Side-chain preferences of a minibinder against the Tf2-6 integrase catalytic domain

The target was the integrase catalytic domain of the Schizosaccharomyces pombe transposon Tf2-6 polyprotein: PSERPWESLSMDFITALPESSGYNALFVVVDRFSKMAILVPCTKSITAEQTARMFDQRVIAYFGNPKEIIADNDHIFTSQTWKDFAHKYNFVMKFSLPYRPQTDGQTERTNQTVEKLLRCVCSTHPNTWVDHISLVQQSYNNAIHSATQMTPFEIVHRYS

The starting design was a minibinder of 68 residues: MDDEEIQIFFQTLAQLVVQTDINGEKLTEKELKKRVKKKLEELDDVDFSSNEFVKEFLKHVEEIEKNE

Folding the sequences together gives this model.
């Protein structure tokens, strides 16, 4: 895909999470180059405007405008609000094929990885998982990937 | 320390999940939890009983093992 970190991203929501501190979902953004992830607690009722604000504050503020974002056909990402947001920041939305899973599976694999981490936490501590999201994120981003022998943090810092 | 124990827990969990996903292993949630417990027990220098989060996790896994 891209030649640099934080140019080609994927996004998804993890839902069906127990309520913790008013949250019941997780917004997941993954840099497809490094596999670095940003995790933001949210609710199933989140709007496109709220999602755009989260993305602006948590992604664009730190890494700048991406070139492209890959997401499923969630109503948020197909909304006019989100289309206007993409135009404002000059990035292209690409949608995963709704009836054909991606063969590469990078977003689906990373989302499944994060979900497994989260499920282990939620099954024993369902009311407090939100309190540990920063550790989940940090620990995932510091895990060594055998293919590269580097963590996502190390890959991103190499290009900074 | 309590902060150290929970950090070690999350580091262990994250590394196992990343490694098993890269290797293509299809672990159930229960199998993953058992592997986490085993890895934590291999750490001779760390007393996890002082951290409530990790203690509750270990107790949960023991209940899983007891019921199998």

The site on the target was largely helical, with hydrophobic Leu117, Cys120, Val121, Leu135 and Val136 lying among more polar residues such as Lys116, His132 and Ser139, and with His125 and His145 on loops. The binder's first helix supplied most of the interface, while its second and third helices met the stretch from target Arg119 to His125. All structures and binding effects described here were predicted by computation, and none was measured.

With asparagine in place of Phe10, binding was predicted to weaken sharply. In the binder's first helix, Phe10 had rested against target Val121, His132, Leu135 and Val136, whereas the mutant could not be placed reliably. A small amide was probably unable to cover this mostly hydrophobic patch.

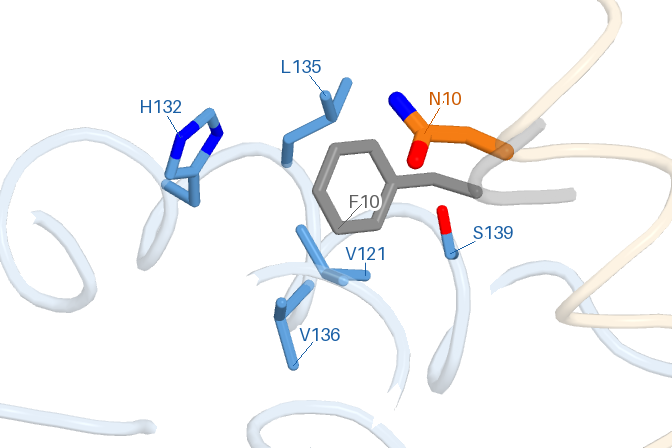
Asparagine (orange) in place of binder Phe10 (gray), with target Val121, His132, Leu135 and Val136 in blue. In every panel, a dashed line is a polar contact in that particular model; only those that persist from model to model count as bonds in the text.

Introducing histidine in place of Phe10, phenylalanine in place of Leu13, methionine in place of Gln15 and serine in place of Ile22 greatly lowered the predicted affinity. No dependable binding position emerged. Binder Leu13 had lain against target Leu117 and Cys120, where a ring may have been too bulky, but the individual effects could not be separated.

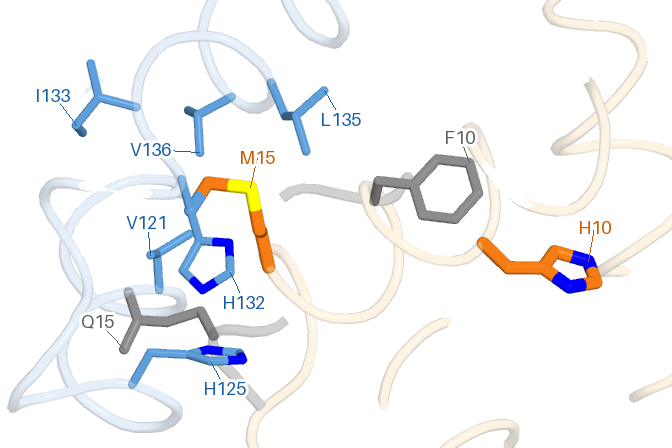
Methionine in place of Gln15 and histidine in place of Phe10, with the old binder overlaid on the new pose, near target His132 and Leu135.

The mutant with tryptophan in place of Ile6, asparagine in place of Ala14, leucine in place of Gln15 and asparagine in place of Phe53 was expected to bind far less tightly than the current lead, still the starting design. Although the tryptophan formed a hydrogen bond to target His132, position 15 lost its bond to the backbone of target Ile144, and position 53 no longer covered target Val121, His125 and His132. The losses presumably outweighed the gain.

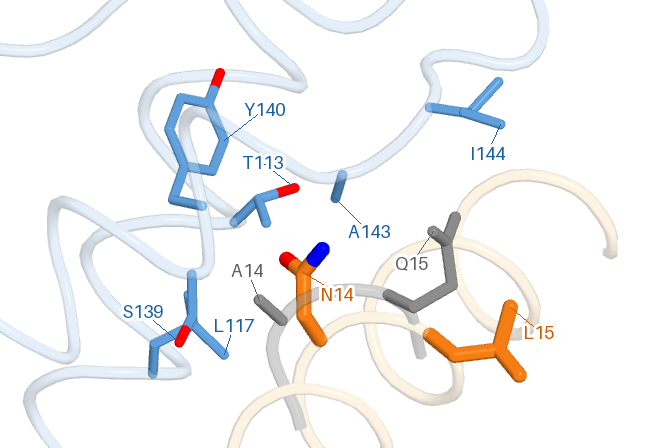
Asparagine in place of Ala14 and leucine in place of Gln15, with target Leu117, Ser139 and Ile144.

In the modelling, isoleucine in place of Ala14 performed far worse than the current lead. The alanine had sat against target Leu117 and Ser139. Isoleucine also reached target Tyr140, but binder Val18 lost that contact and binder Gln15 came away from target Ala143 and Ile144, suggesting that the branched side chain propped the helix off the surface.

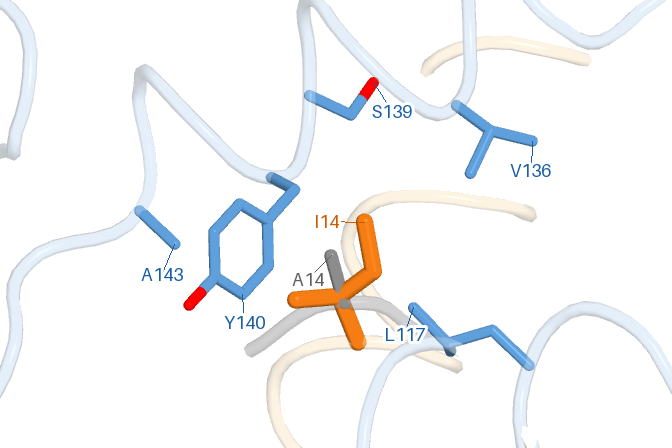
Isoleucine in place of Ala14, with target Leu117, Ser139 and Tyr140.

With histidine alone in place of Phe10, binding was predicted to improve, and this mutant became the current lead. Histidine gave up target Val121 and Val136 but stayed against Leu135 and His132, forming a hydrogen bond with the latter. Given the asparagine result, polarity alone seemed insufficient, and the advantage probably lay in a ring that could both pack and bond.

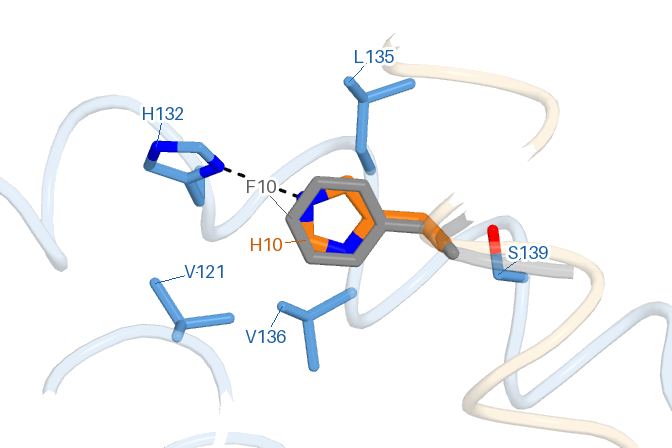
Histidine in place of Phe10, with target Val121, His132 and Leu135.

Introducing phenylalanine in place of His10, glutamate in place of Gln19, serine in place of Leu27 and lysine in place of Glu52 left the predicted affinity about the same, and none was kept. Phenylalanine traded the bond to target His132 for its former hydrophobic contacts, and the other new residues made no lasting contact. New interactions between binder Gln11 and target Asn142 may have offset the reversion.

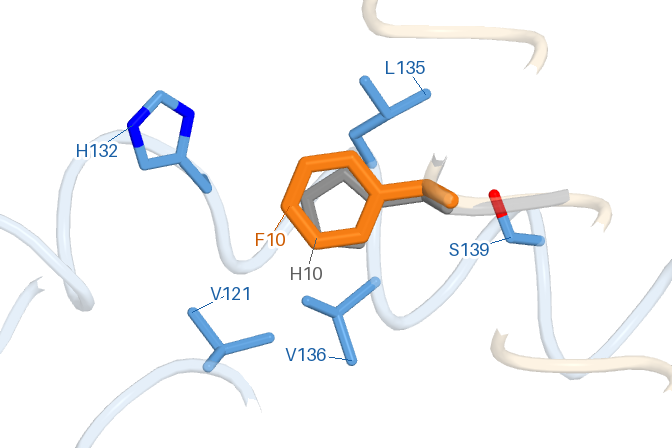
Phenylalanine in place of His10, with target Val121, His132 and Val136.

The mutant with glutamine in place of Phe57 was expected to bind much less tightly than the current lead. This third-helix phenylalanine had only grazed target Cys120 and Thr124. Glutamine bonded to the backbone of target Val121, but binder His10 lost its hydrogen bond and binder Ile6 left target Leu135. The ring may therefore have helped hold the binder's helices in position.

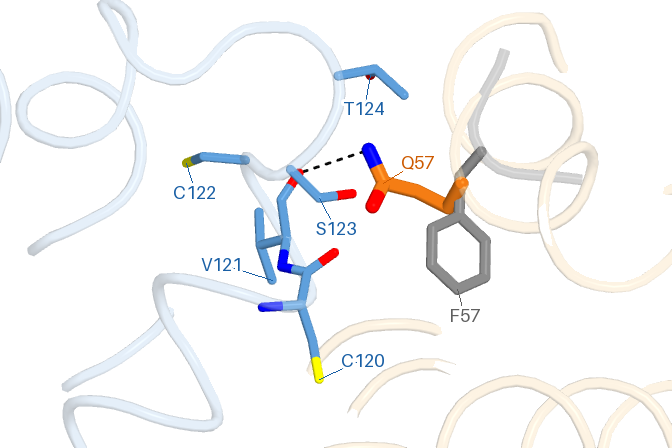
Glutamine in place of Phe57, with target Cys120, Val121 and Thr124.

Glutamate in place of His60 performed on par with the current lead in the predictions and was not retained. Packing against target Thr124 gave way to a hydrogen bond with the same residue, an apparently even exchange beside a threonine, which offers both a methyl and a hydroxyl group.

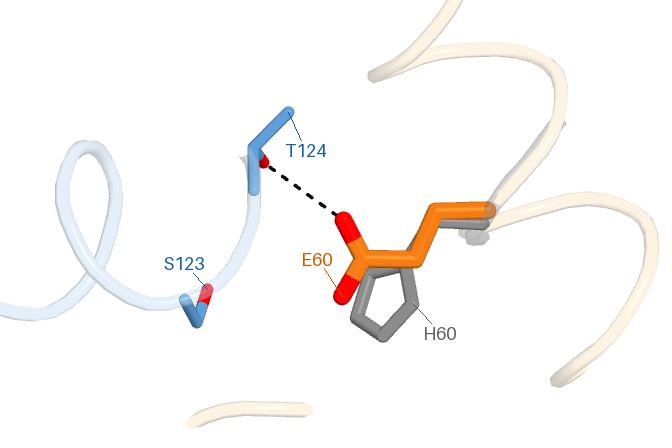
Glutamate in place of His60, with target Ser123 and Thr124.

With leucine in place of Val17, binding was predicted to weaken. Both residues met target Thr113, Lys116 and Leu117 from the first helix, so the extra carbon found no new partner, while binder Asp21 stopped packing against that lysine. Leucine's forked end may have fitted this partly polar surface poorly.

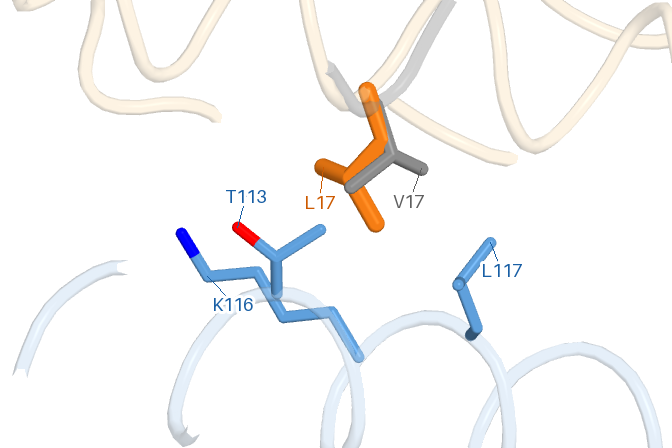
Leucine in place of Val17, with target Thr113, Lys116 and Leu117.

Introducing glutamine in place of Asp21 probably lowered the computed affinity. This loop aspartate had formed a hydrogen bond with target Thr113 and a salt bridge with Lys116. Glutamine bonded to target Gln112, Lys116 and the Arg109 backbone, but a neutral amide may not have compensated for the lost charge pair.

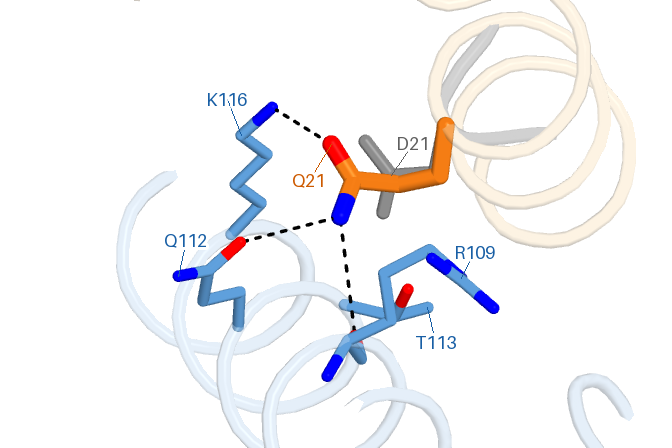
Glutamine in place of Asp21, with target Arg109, Gln112, Thr113 and Lys116.

The mutant with tyrosine in place of Gln11 was expected to bind about as well as the current lead, which stood. Glutamine had only brushed target Ser139, whereas tyrosine lay against Asn142. Contacts lost by binder Ile6, Asp21 and Phe53 possibly cancelled any benefit.

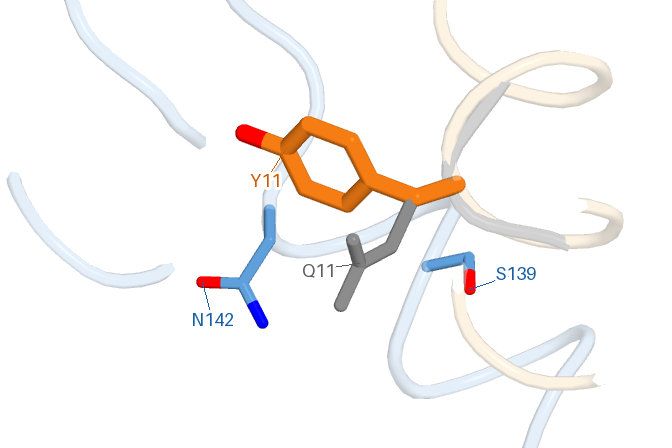
Tyrosine in place of Gln11, with target Ser139 and Asn142.

A mutant combining proline in place of Glu5, glutamine in place of Val17, glutamate in place of Ile22 and glutamate in place of Asp44 outperformed the current lead in the modelling, and all four mutations were carried forward. Ile22, in a binder loop, had simply touched target His145; glutamate kept that contact and added hydrogen bonds to the side chain and backbone of target Ser146. Binder Gln17 retained the valine's partners, and positions 5 and 44 stayed off the interface. The new bonds were a plausible cause, although this mutant did not isolate them.

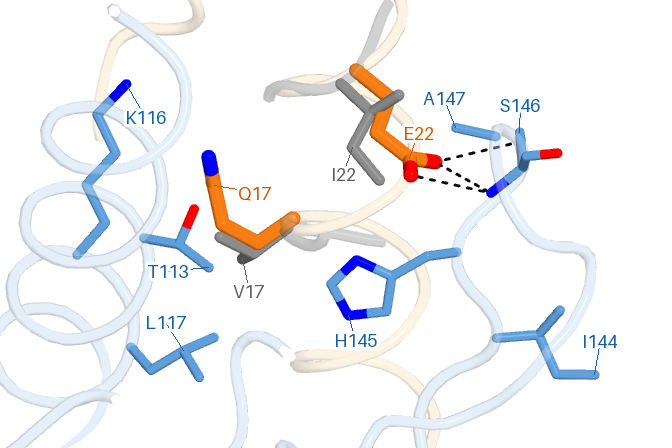
Glutamate in place of Ile22 and glutamine in place of Val17, with target Lys116, His145 and Ser146.

With leucine in place of Glu22, binding was predicted to weaken. Leucine still touched target His145 but could not reproduce the hydrogen bonds to Ser146. This single mutation supported the inference that the target loop favored a polar partner.

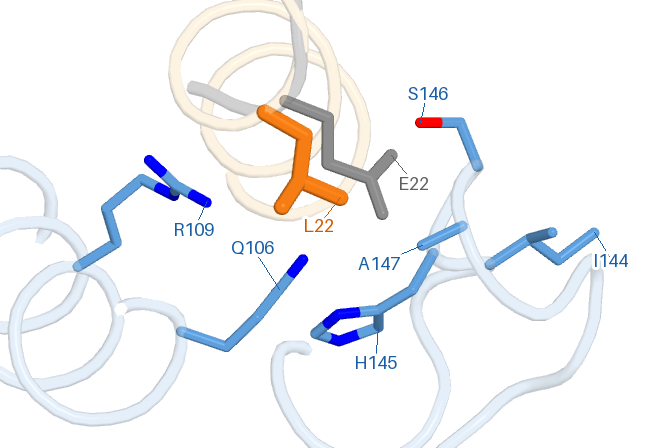
Leucine in place of Glu22, with target His145 and Ser146.

Introducing threonine in place of Lys33 roughly preserved the predicted affinity and was not carried forward. From the second helix, lysine had lain along target Cys120 and bonded to Ser123, both of which the shorter threonine scarcely reached. Binder His60 gained a bond to the backbone of that serine, perhaps making up the difference.

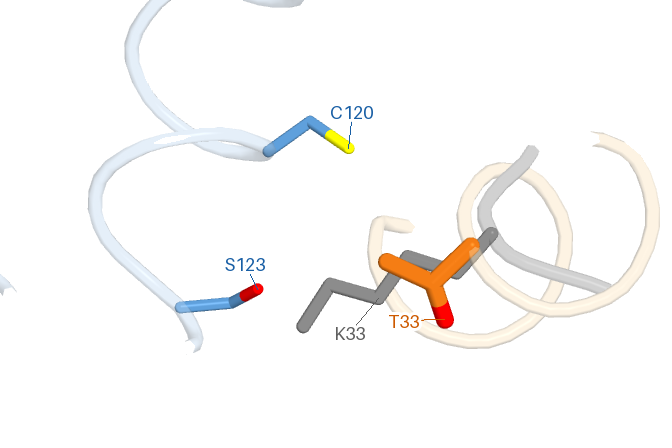
Threonine in place of Lys33, with target Cys120 and Ser123.

The mutant with phenylalanine in place of His10 and isoleucine in place of each of Gln17, Glu22 and Val46 was expected to bind far less tightly than the current lead. The hydrogen bonds to target His132 and Ser146 disappeared together, while position 17 kept its partners and position 46 remained out of contact. This agreed with the single mutations at positions 10 and 22, though no one change could be blamed.

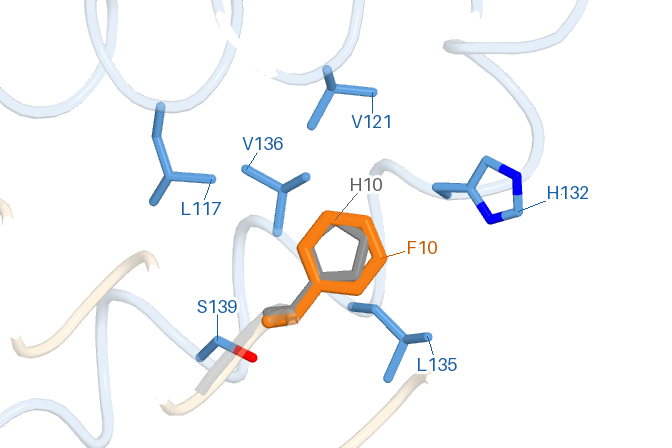
Phenylalanine in place of His10, with target Val121, His132 and Leu135.

Alanine in place of Glu29 fared far worse than the current lead in the predictions. This second-helix glutamate had only skimmed target Arg119, so its direct contact did not explain the size of the effect. Longer-range charge attraction may have mattered, or the binder may have shifted, since its Gln15 lost target Ile144 and its Gln17 lost target Leu117.

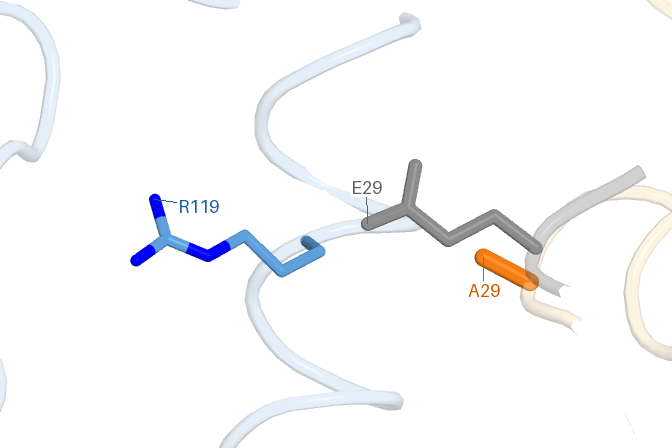
Alanine in place of Glu29, with target Arg119.

With aspartate in place of Glu56, binding was predicted to improve slightly, and the mutation was kept. The third-helix glutamate had rested against target His125; aspartate did so too and added a hydrogen bond. The shorter side chain probably held the same charge in a better position for the imidazole ring.

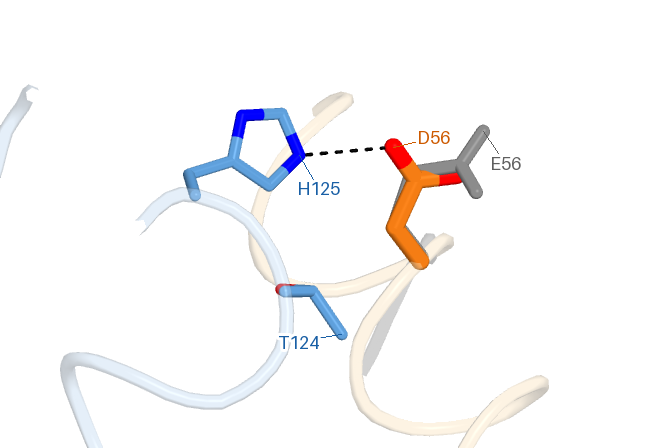
Aspartate in place of Glu56, with target Thr124 and His125.

This mutant was the best design overall, carrying Pro5, His10, Gln17, Glu22, Glu44 and Asp56. Its interface was modelled with confidence, and it was predicted to bind far better than the starting design. Its sequence was: MDDEPIQIFHQTLAQLQVQTDENGEKLTEKELKKRVKKKLEELEDVDFSSNEFVKDFLKHVEEIEKNE

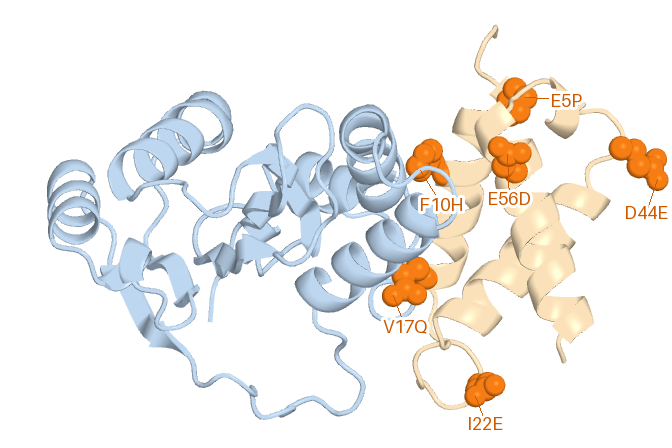
The final complex, with the target in pale blue, the binder in pale orange and side chains that differ from the start as orange spheres.

Taken together, the predictions favored a binder with a closely fitted hydrophobic center and well-placed polar partners around it. Binder Ile6, Leu13, Ala14, Val18, Leu32 and Phe53 supplied much of the packing, and Gln15 held the backbone of target Ile144. The preferred side chains were a hydrogen-bonding ring at position 10 for target His132, glutamate at 22 for target Ser146 and, by a small margin, aspartate at 56 for target His125. Binder Glu29, Phe57 and probably Asp21 were worth retaining despite little steady contact in the final complex, whereas positions 11, 33 and 60 tolerated the replacements tried. The predictions argued against bulk at position 14, a small amide at 10, leucine at 17 and a purely hydrophobic side chain at 22.